# Mutating a nanobody against topoisomerase II

The target is topoisomerase II from Endozoicomonadaceae, possibly just one domain of it.

Target sequence: MNKATFSISLSSQQVLQYYQGKKNRVQVNAREGFSMSIPYDILLKYVTREGVHGTFEISYGSDGKLGELRKIG

Starting nanobody: EVQLVESGGGLVKPGGSLRLSCAASGFTLRDGENFWFRQAPGKEREFVSAINIYGVTWYADSVKGRFTISRDNAKNSLYLQMNSLRAEDTAVYYCVTKEFRGLTLTIYWGQGTLVTVSS

The predicted pose of the binder on its target:
Amino acid sequence: MNKATFSISLSSQQVLQYYQGKKNRVQVNAREGFSMSIPYDILLKYVTREGVHGTFEISYGSDGKLGELRKIG
Amino acid sequence: EVQLVESGGGLVKPGGSLRLSCAASGFTLRDGENFWFRQAPGKEREFVSAINIYGVTWYADSVKGRFTISRDNAKNSLYLQMNSLRAEDTAVYYCVTKEFRGLTLTIYWGQGTLVTVSS
């Protein structure tokens, strides 16, 4: 499994756009030097009153299938 | 077996109130993200409200200030208090939960409960 590290900062109002179906993916820039598009829904357990803010690590396979997501900061 | 069973729908006059309930079995509601969606005849399903594992809530602009989502963790139940109902609130209302089961995000939908707002 490959890994990517990225930071996310979504306000509570931006989170609402995902719940309304206006958006479904988050574009992130990995520390490893590439960008990726991740489904918003994998962030659901990290959503607070202030939205989604933090640094995350995600695993993924060579086929692009996403694995485990964890908050590291 | 996961089940979400909605109740509390019915016919109500404009300006009236209804309280929808959703009883969950086969999983714990608080372990997932809980939603109310609705679908009016001839329209796509639309987001109404959400409550997350921390109790933080969101509302569609069209219902904000009139509807209140809540969760009773002891009863494993989700509620939608609907006040100041309008004809445009007429729809089938669905209880929805999104949760991870292992590495897979799973989405559970109830069967829906009909709310009709009419004179």
């Amino acid at each position: 499994m490959n890994k990517a590290t990225f930071s996310i900062s979504l306000s509570s109002q931006q989170v609402l756009q995902y719940y309304q179906g206006k958006k479904n993916r988050v574009q992130v820039n990995a520390r490893e030097g590439f960008s990726m598009s991740i489904p918003y829904d994998i962030l659901l357990k990290y959503v607070t009153r202030e939205g989604v803010h933090g640094t995350f690590e995600i695993s993924y396979g060579s086929d692009g299938k996403l694995g485990e997501l964890r908050k590291i900061g | 077996e996961v089940q979400l069973v909605e109740s509390g729908g019915g016919l109500v006059k404009p300006g009236g109130s209804l309280r929808l309930s959703c009883a969950a079995s086969g999983f714990t509601l608080r372990d997932g993200e809980n939603f109310w969606f609705r679908q009016a005849p001839g329209k796509e399903r639309e987001f109404v409200s959400a409550i997350n594992i921390y109790g933080v809530t969101w509302y569609a602009d069209s219902v904000k200030g009139r509807f209140t989502i809540s969760r009773d963790n002891a009863k494993n139940s989700l509620y939608l208090q609907m006040n100041s109902l309008r004809a445009e609130d007429t729809a089938v209302y669905y209880c929805v939960t999104k949760e991870f089961r292992g590495l897979t995000l799973t989405i559970y939908w109830g069967q829906g409960t009909l709310v009709t707002v009419s004179s």

The target's site includes helical residues around Y19 and D41, a loop stretch from K45 to R49, and a strand around E68. Numbering runs sequentially along each chain, rather than by an antibody scheme. All structures and outcomes here come from computer predictions, not laboratory measurements.

Each round mutates the baseline, the best nanobody so far.

## Round 1: W58Y

Problem: Can tyrosine replace tryptophan at position 58, in CDR2?

Solution: Predicted affinity decreases, so W58 stays. Tryptophan hydrogen-bonds to target S12 and lies against V15, L16, Y19 and V47. The mutant cannot be placed reliably, but its smaller ring may cover this largely hydrophobic patch less well.

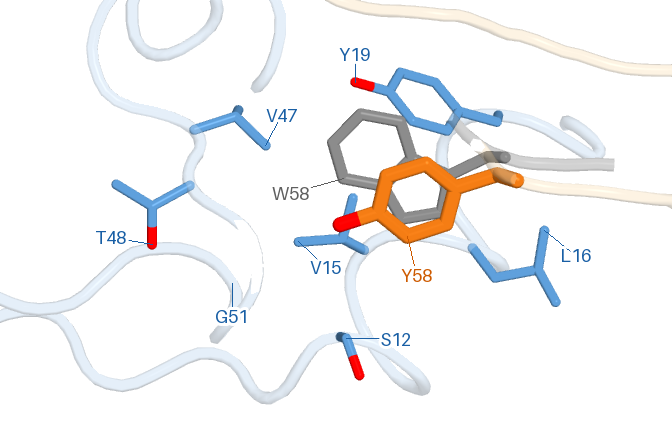
W58Y with the old side chain in gray, the new in orange, and target residues, including S12, Y19 and V47, in blue. Dashes in these pictures mark polar contacts in a single prediction; the discussion ignores those that don't recur across predictions.

## Round 2: L105I

Problem: What happens when CDR3 leucine 105 becomes its isomer, isoleucine?

Solution: The mutant ranks higher and becomes the baseline. Both side chains touch target D41. Elsewhere, binder E33 gains a hydrogen bond to target Y19, binder K98 adds packing against D41, and binder F100 trades target I42 for L44. Branching closer to the backbone may help settle the surrounding interface.

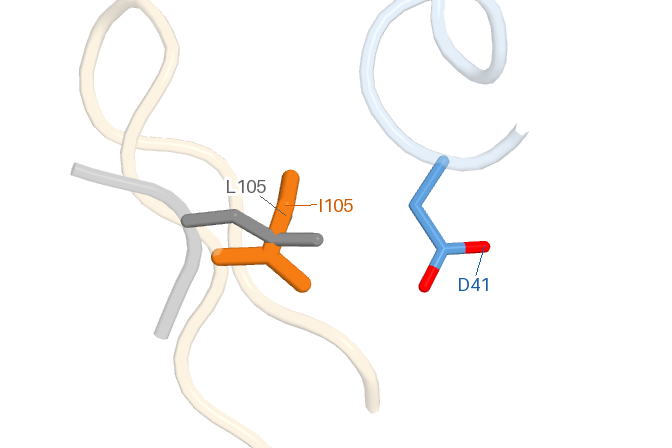
L105I with target D41.

## Round 3: I53E

Problem: How does glutamate fare in place of CDR2 isoleucine 53?

Solution: It is predicted to be strongly deleterious, and I53 is kept. Isoleucine rests against target K45. Although glutamate might seem a natural partner for lysine, the mutant has no dependable modelled arrangement. Nonpolar packing may be worth more here than an opposite charge.

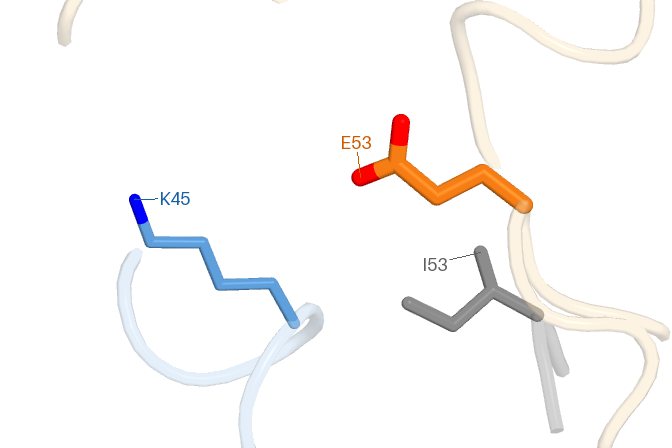
I53E with target K45.

## Round 4: K98D

Problem: What follows from reversing the charge at CDR3 position 98?

Solution: Predicted affinity falls sharply, so K98 remains. Lysine forms a salt bridge with target D41 and packs against D41 and L44. The mutant's contacts are uncertain, but aspartate would probably replace that attraction with repulsion.

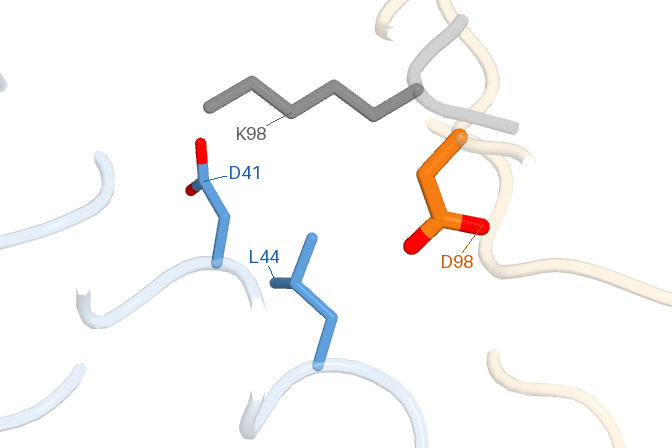
K98D with target D41 and L44.

## Round 5: F100L

Problem: How does leucine compare with phenylalanine at CDR3 position 100?

Solution: Leucine is predicted to be beneficial and joins I105 in the baseline. Phenylalanine touches target L44 and K45, whereas leucine touches I42 and L44. A better fit to this hydrophobic pair may outweigh the contacts lost between binder K98 and target L44, and between binder L103 and target L69.

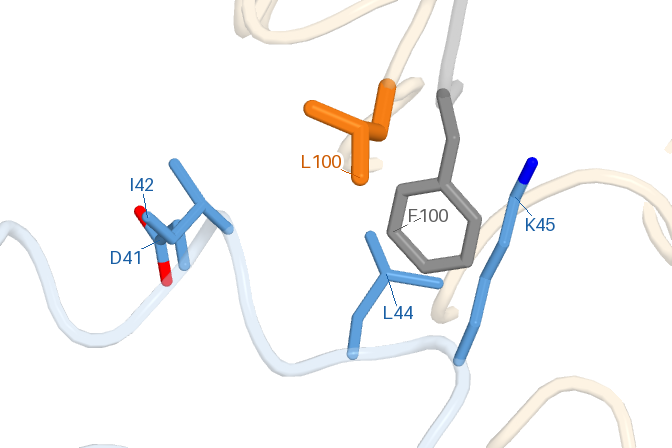
F100L with target D41, I42, L44 and K45.

## Round 6: W58Y

Problem: With I105 and L100 in place, what does tyrosine do at position 58?

Solution: It again ranks lower, and W58 stays. Tyrosine touches target S12, V15, Y19 and V47 and hydrogen-bonds to the backbone of T48 and G51. That apparently cannot repay losing tryptophan's contact with L16 and its hydrogen bonds to the S12 side chain and backbone. Binder E33 also parts from target Y19, and binder I53 from target K45.

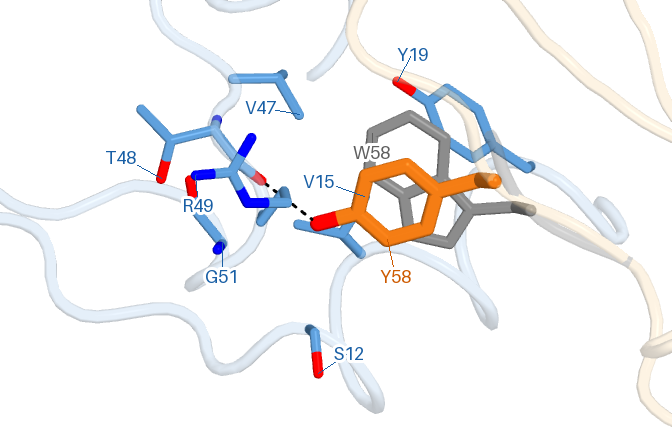
W58Y with target residues including S12, Y19, T48 and G51.

## Round 7: W58P

Problem: What does proline do at the same CDR2 position?

Solution: Predicted affinity drops steeply, leaving the baseline unchanged. No trustworthy complex emerges. Proline cannot donate a hydrogen bond to target S12 or match tryptophan's reach across V15, L16, Y19 and V47, and it may also distort the binder's backbone.

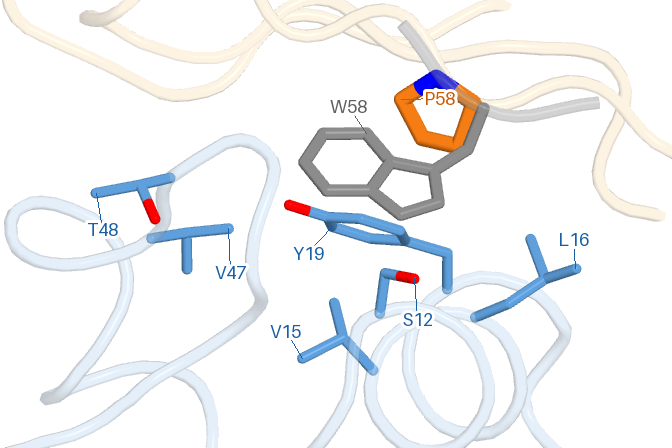
W58P with target residues including S12, V15, L16 and Y19.

## Round 8: N52I

Problem: What if the polar asparagine at CDR2 position 52 becomes isoleucine?

Solution: The mutation is predicted to be deleterious and is dropped. Asparagine hydrogen-bonds to the backbone of target V47, while isoleucine only packs against that residue. Binder A50 and I53 lose their contacts with target Y19 and K45, respectively, and binder Y54 loses its hydrogen bond to the K45 backbone. This suggests that N52 helps position CDR2.

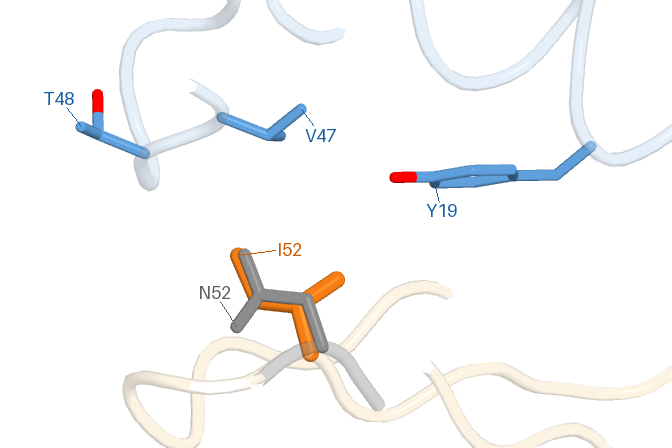
N52I with target Y19, V47 and T48.

## Round 9: Y59T

Problem: What is the effect of exchanging CDR2 tyrosine 59 for threonine?

Solution: The mutant ranks far lower, so Y59 is retained. Either residue only grazes target L16, so direct contacts do not explain the result. However, binder A50 loses contact with target Y19, and binder W58 loses a hydrogen bond to target S12. Tyrosine may support these neighbours from within the nanobody.

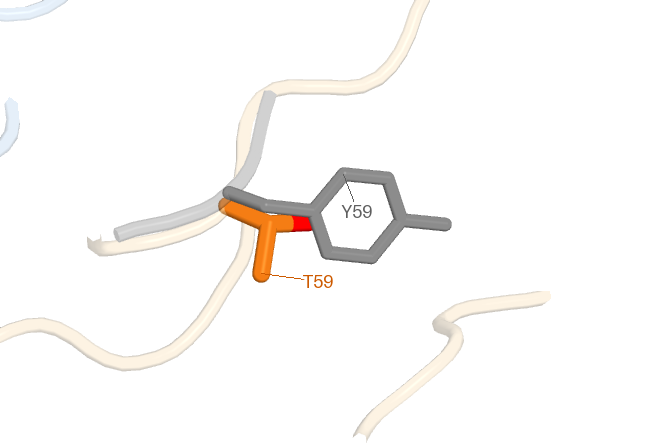
Y59T, with no target residue near enough to be drawn.

## Round 10: W58F

Problem: Can phenylalanine serve at CDR2 position 58?

Solution: Predicted affinity decreases, and the baseline holds. Phenylalanine keeps contact with target V15, Y19 and V47 but gives up L16 and the hydrogen bonds to S12. Binder E33 also loses its contacts with Y19. Like tyrosine, it seems to do only part of tryptophan's job.

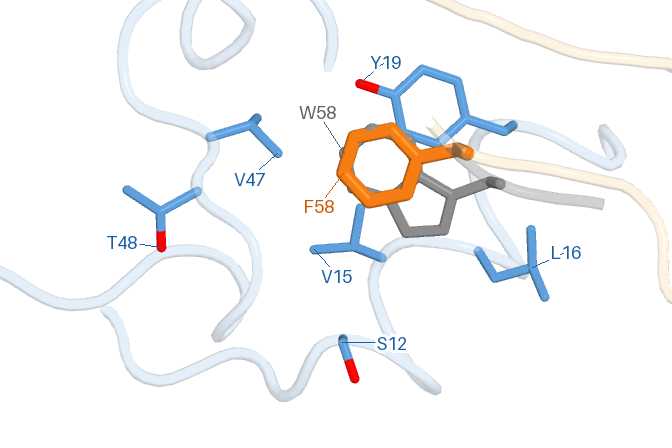
W58F with target residues including S12, L16, Y19 and V47.

## Round 11: W58V

Problem: How does valine, a compact hydrophobic residue, fare at position 58?

Solution: It ranks far below the baseline and is set aside. Its placement is unresolved, but valine is probably too short to span the target patch from S12 to V47. The milder losses with tyrosine and phenylalanine suggest that a broad aromatic surface matters.

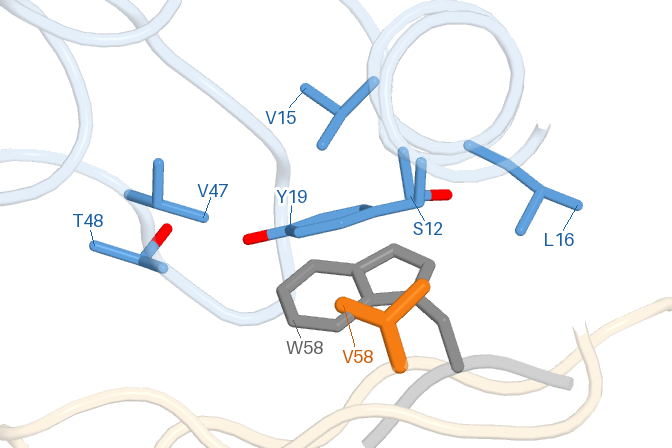
W58V with target residues including S12, V15, Y19 and V47.

## Round 12: N52Y

Problem: What happens with tyrosine at CDR2 position 52?

Solution: It is predicted to be highly deleterious, so N52 stays. The modelled complex is too uncertain to give contacts. A bulky ring may crowd the space where asparagine's small amide bonds to the backbone of target V47.

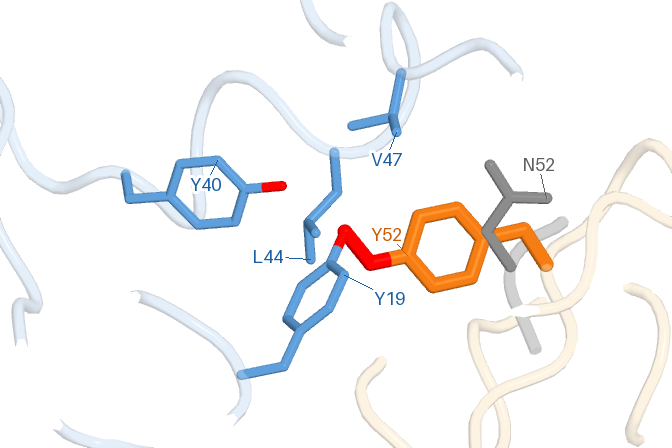
N52Y with target Y19, Y40, L44 and V47.

## Round 13: N52L

Problem: Does leucine, close to asparagine in shape, suit position 52?

Solution: Predicted affinity decreases greatly, and the baseline is unchanged. Leucine's side chain cannot supply the hydrogen bond to the target V47 backbone, which probably contributes. Without a reliable structure, it is unclear why leucine fares worse than isoleucine.

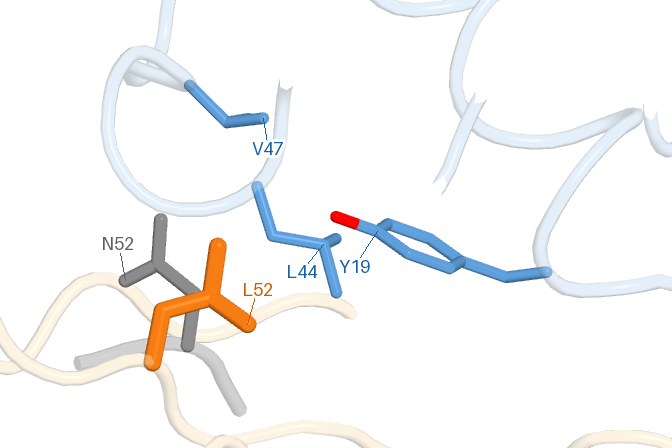
N52L with target Y19, L44 and V47.

## Round 14: A50V

Problem: What comes of enlarging CDR2 alanine 50 to valine?

Solution: Predicted affinity increases greatly, and V50 enters the baseline. Both residues sit against target Y19, and no contacts change elsewhere. Valine's extra methyl groups may fill space beside the ring, though the contacts alone do not explain so large a gain.

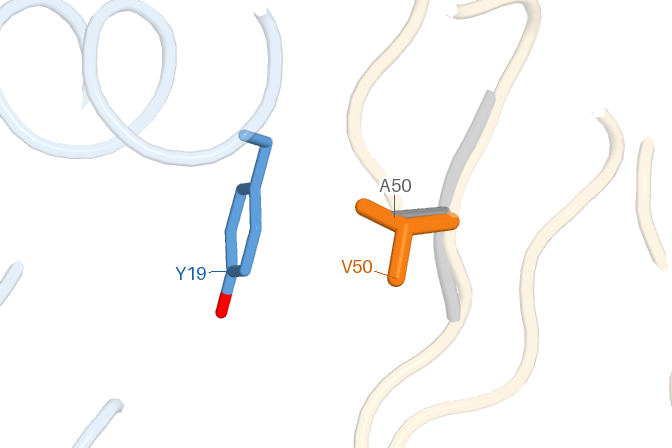
A50V with target Y19.

## Round 15: N52D

Problem: Can aspartate stand in for asparagine at CDR2 position 52?

Solution: The mutant ranks much lower and is discarded. Aspartate loses the backbone hydrogen bond and only brushes target V47. Binder W58 exchanges its hydrogen bonds to target S12 for simple packing, and binder V56 leaves target T48. Unlike an amide, a carboxylate cannot donate a hydrogen bond, and it may repel a backbone carbonyl.

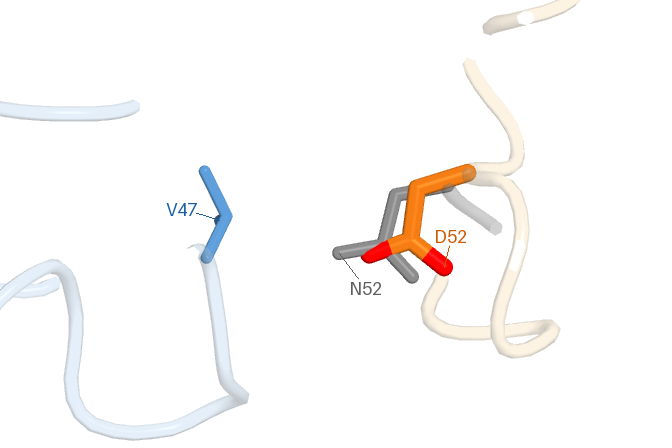
N52D with target V47.

## Round 16: F35M

Problem: What if CDR1 phenylalanine 35 becomes the more flexible methionine?

Solution: The mutation is predicted to be neutral, and the baseline keeps F35. Phenylalanine touches target Y19, while methionine makes no consistent contact with the target. That particular contact therefore appears to contribute little.

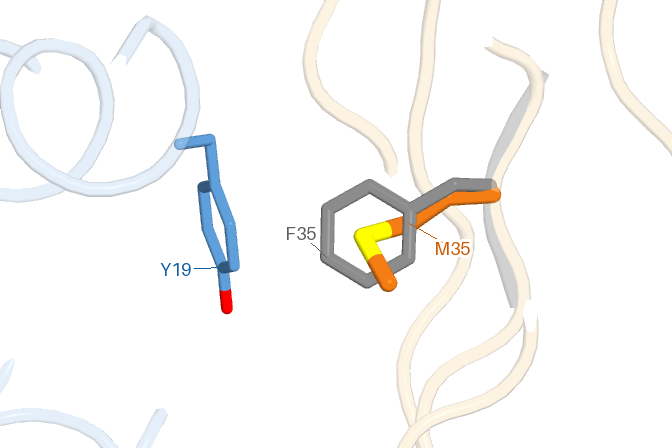
F35M with target Y19.

## The final design: A50V+F100L+L105I

The best design carries A50V+F100L+L105I and ranks far higher than the start, with a confidently predicted interface.

Final sequence: EVQLVESGGGLVKPGGSLRLSCAASGFTLRDGENFWFRQAPGKEREFVSVINIYGVTWYADSVKGRFTISRDNAKNSLYLQMNSLRAEDTAVYYCVTKELRGLTITIYWGQGTLVTVSS

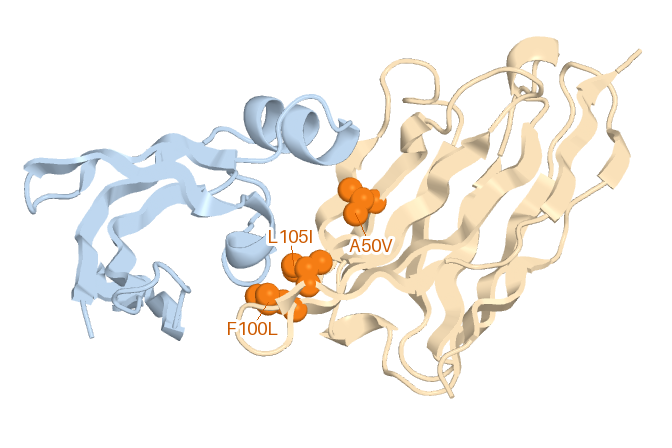
The whole final complex, with the target pale blue, the binder pale orange and the side chains that differ from the start as orange spheres.

## What this target wants from a binder

In CDR2, the predictions favor tryptophan at 58, covering target V15, L16, Y19 and V47 while hydrogen-bonding to S12, and asparagine at 52, bonding to the target V47 backbone. They prefer valine to alanine at 50, against target Y19, and isoleucine to glutamate at 53, against target K45. Tyrosine is favored at 59 despite little direct contact.

In CDR3, they favor a positive charge at 98 opposite target D41, leucine at 100 against target I42 and L44, and isoleucine at 105 beside D41. CDR1 position 35 is more forgiving, accepting phenylalanine or methionine.

The predictions argue against smaller residues at binder position 58, especially nonaromatic ones, and against hydrophobic, bulky or acidic replacements at 52. They also disfavor a negative charge at 53 or 98, and threonine at 59.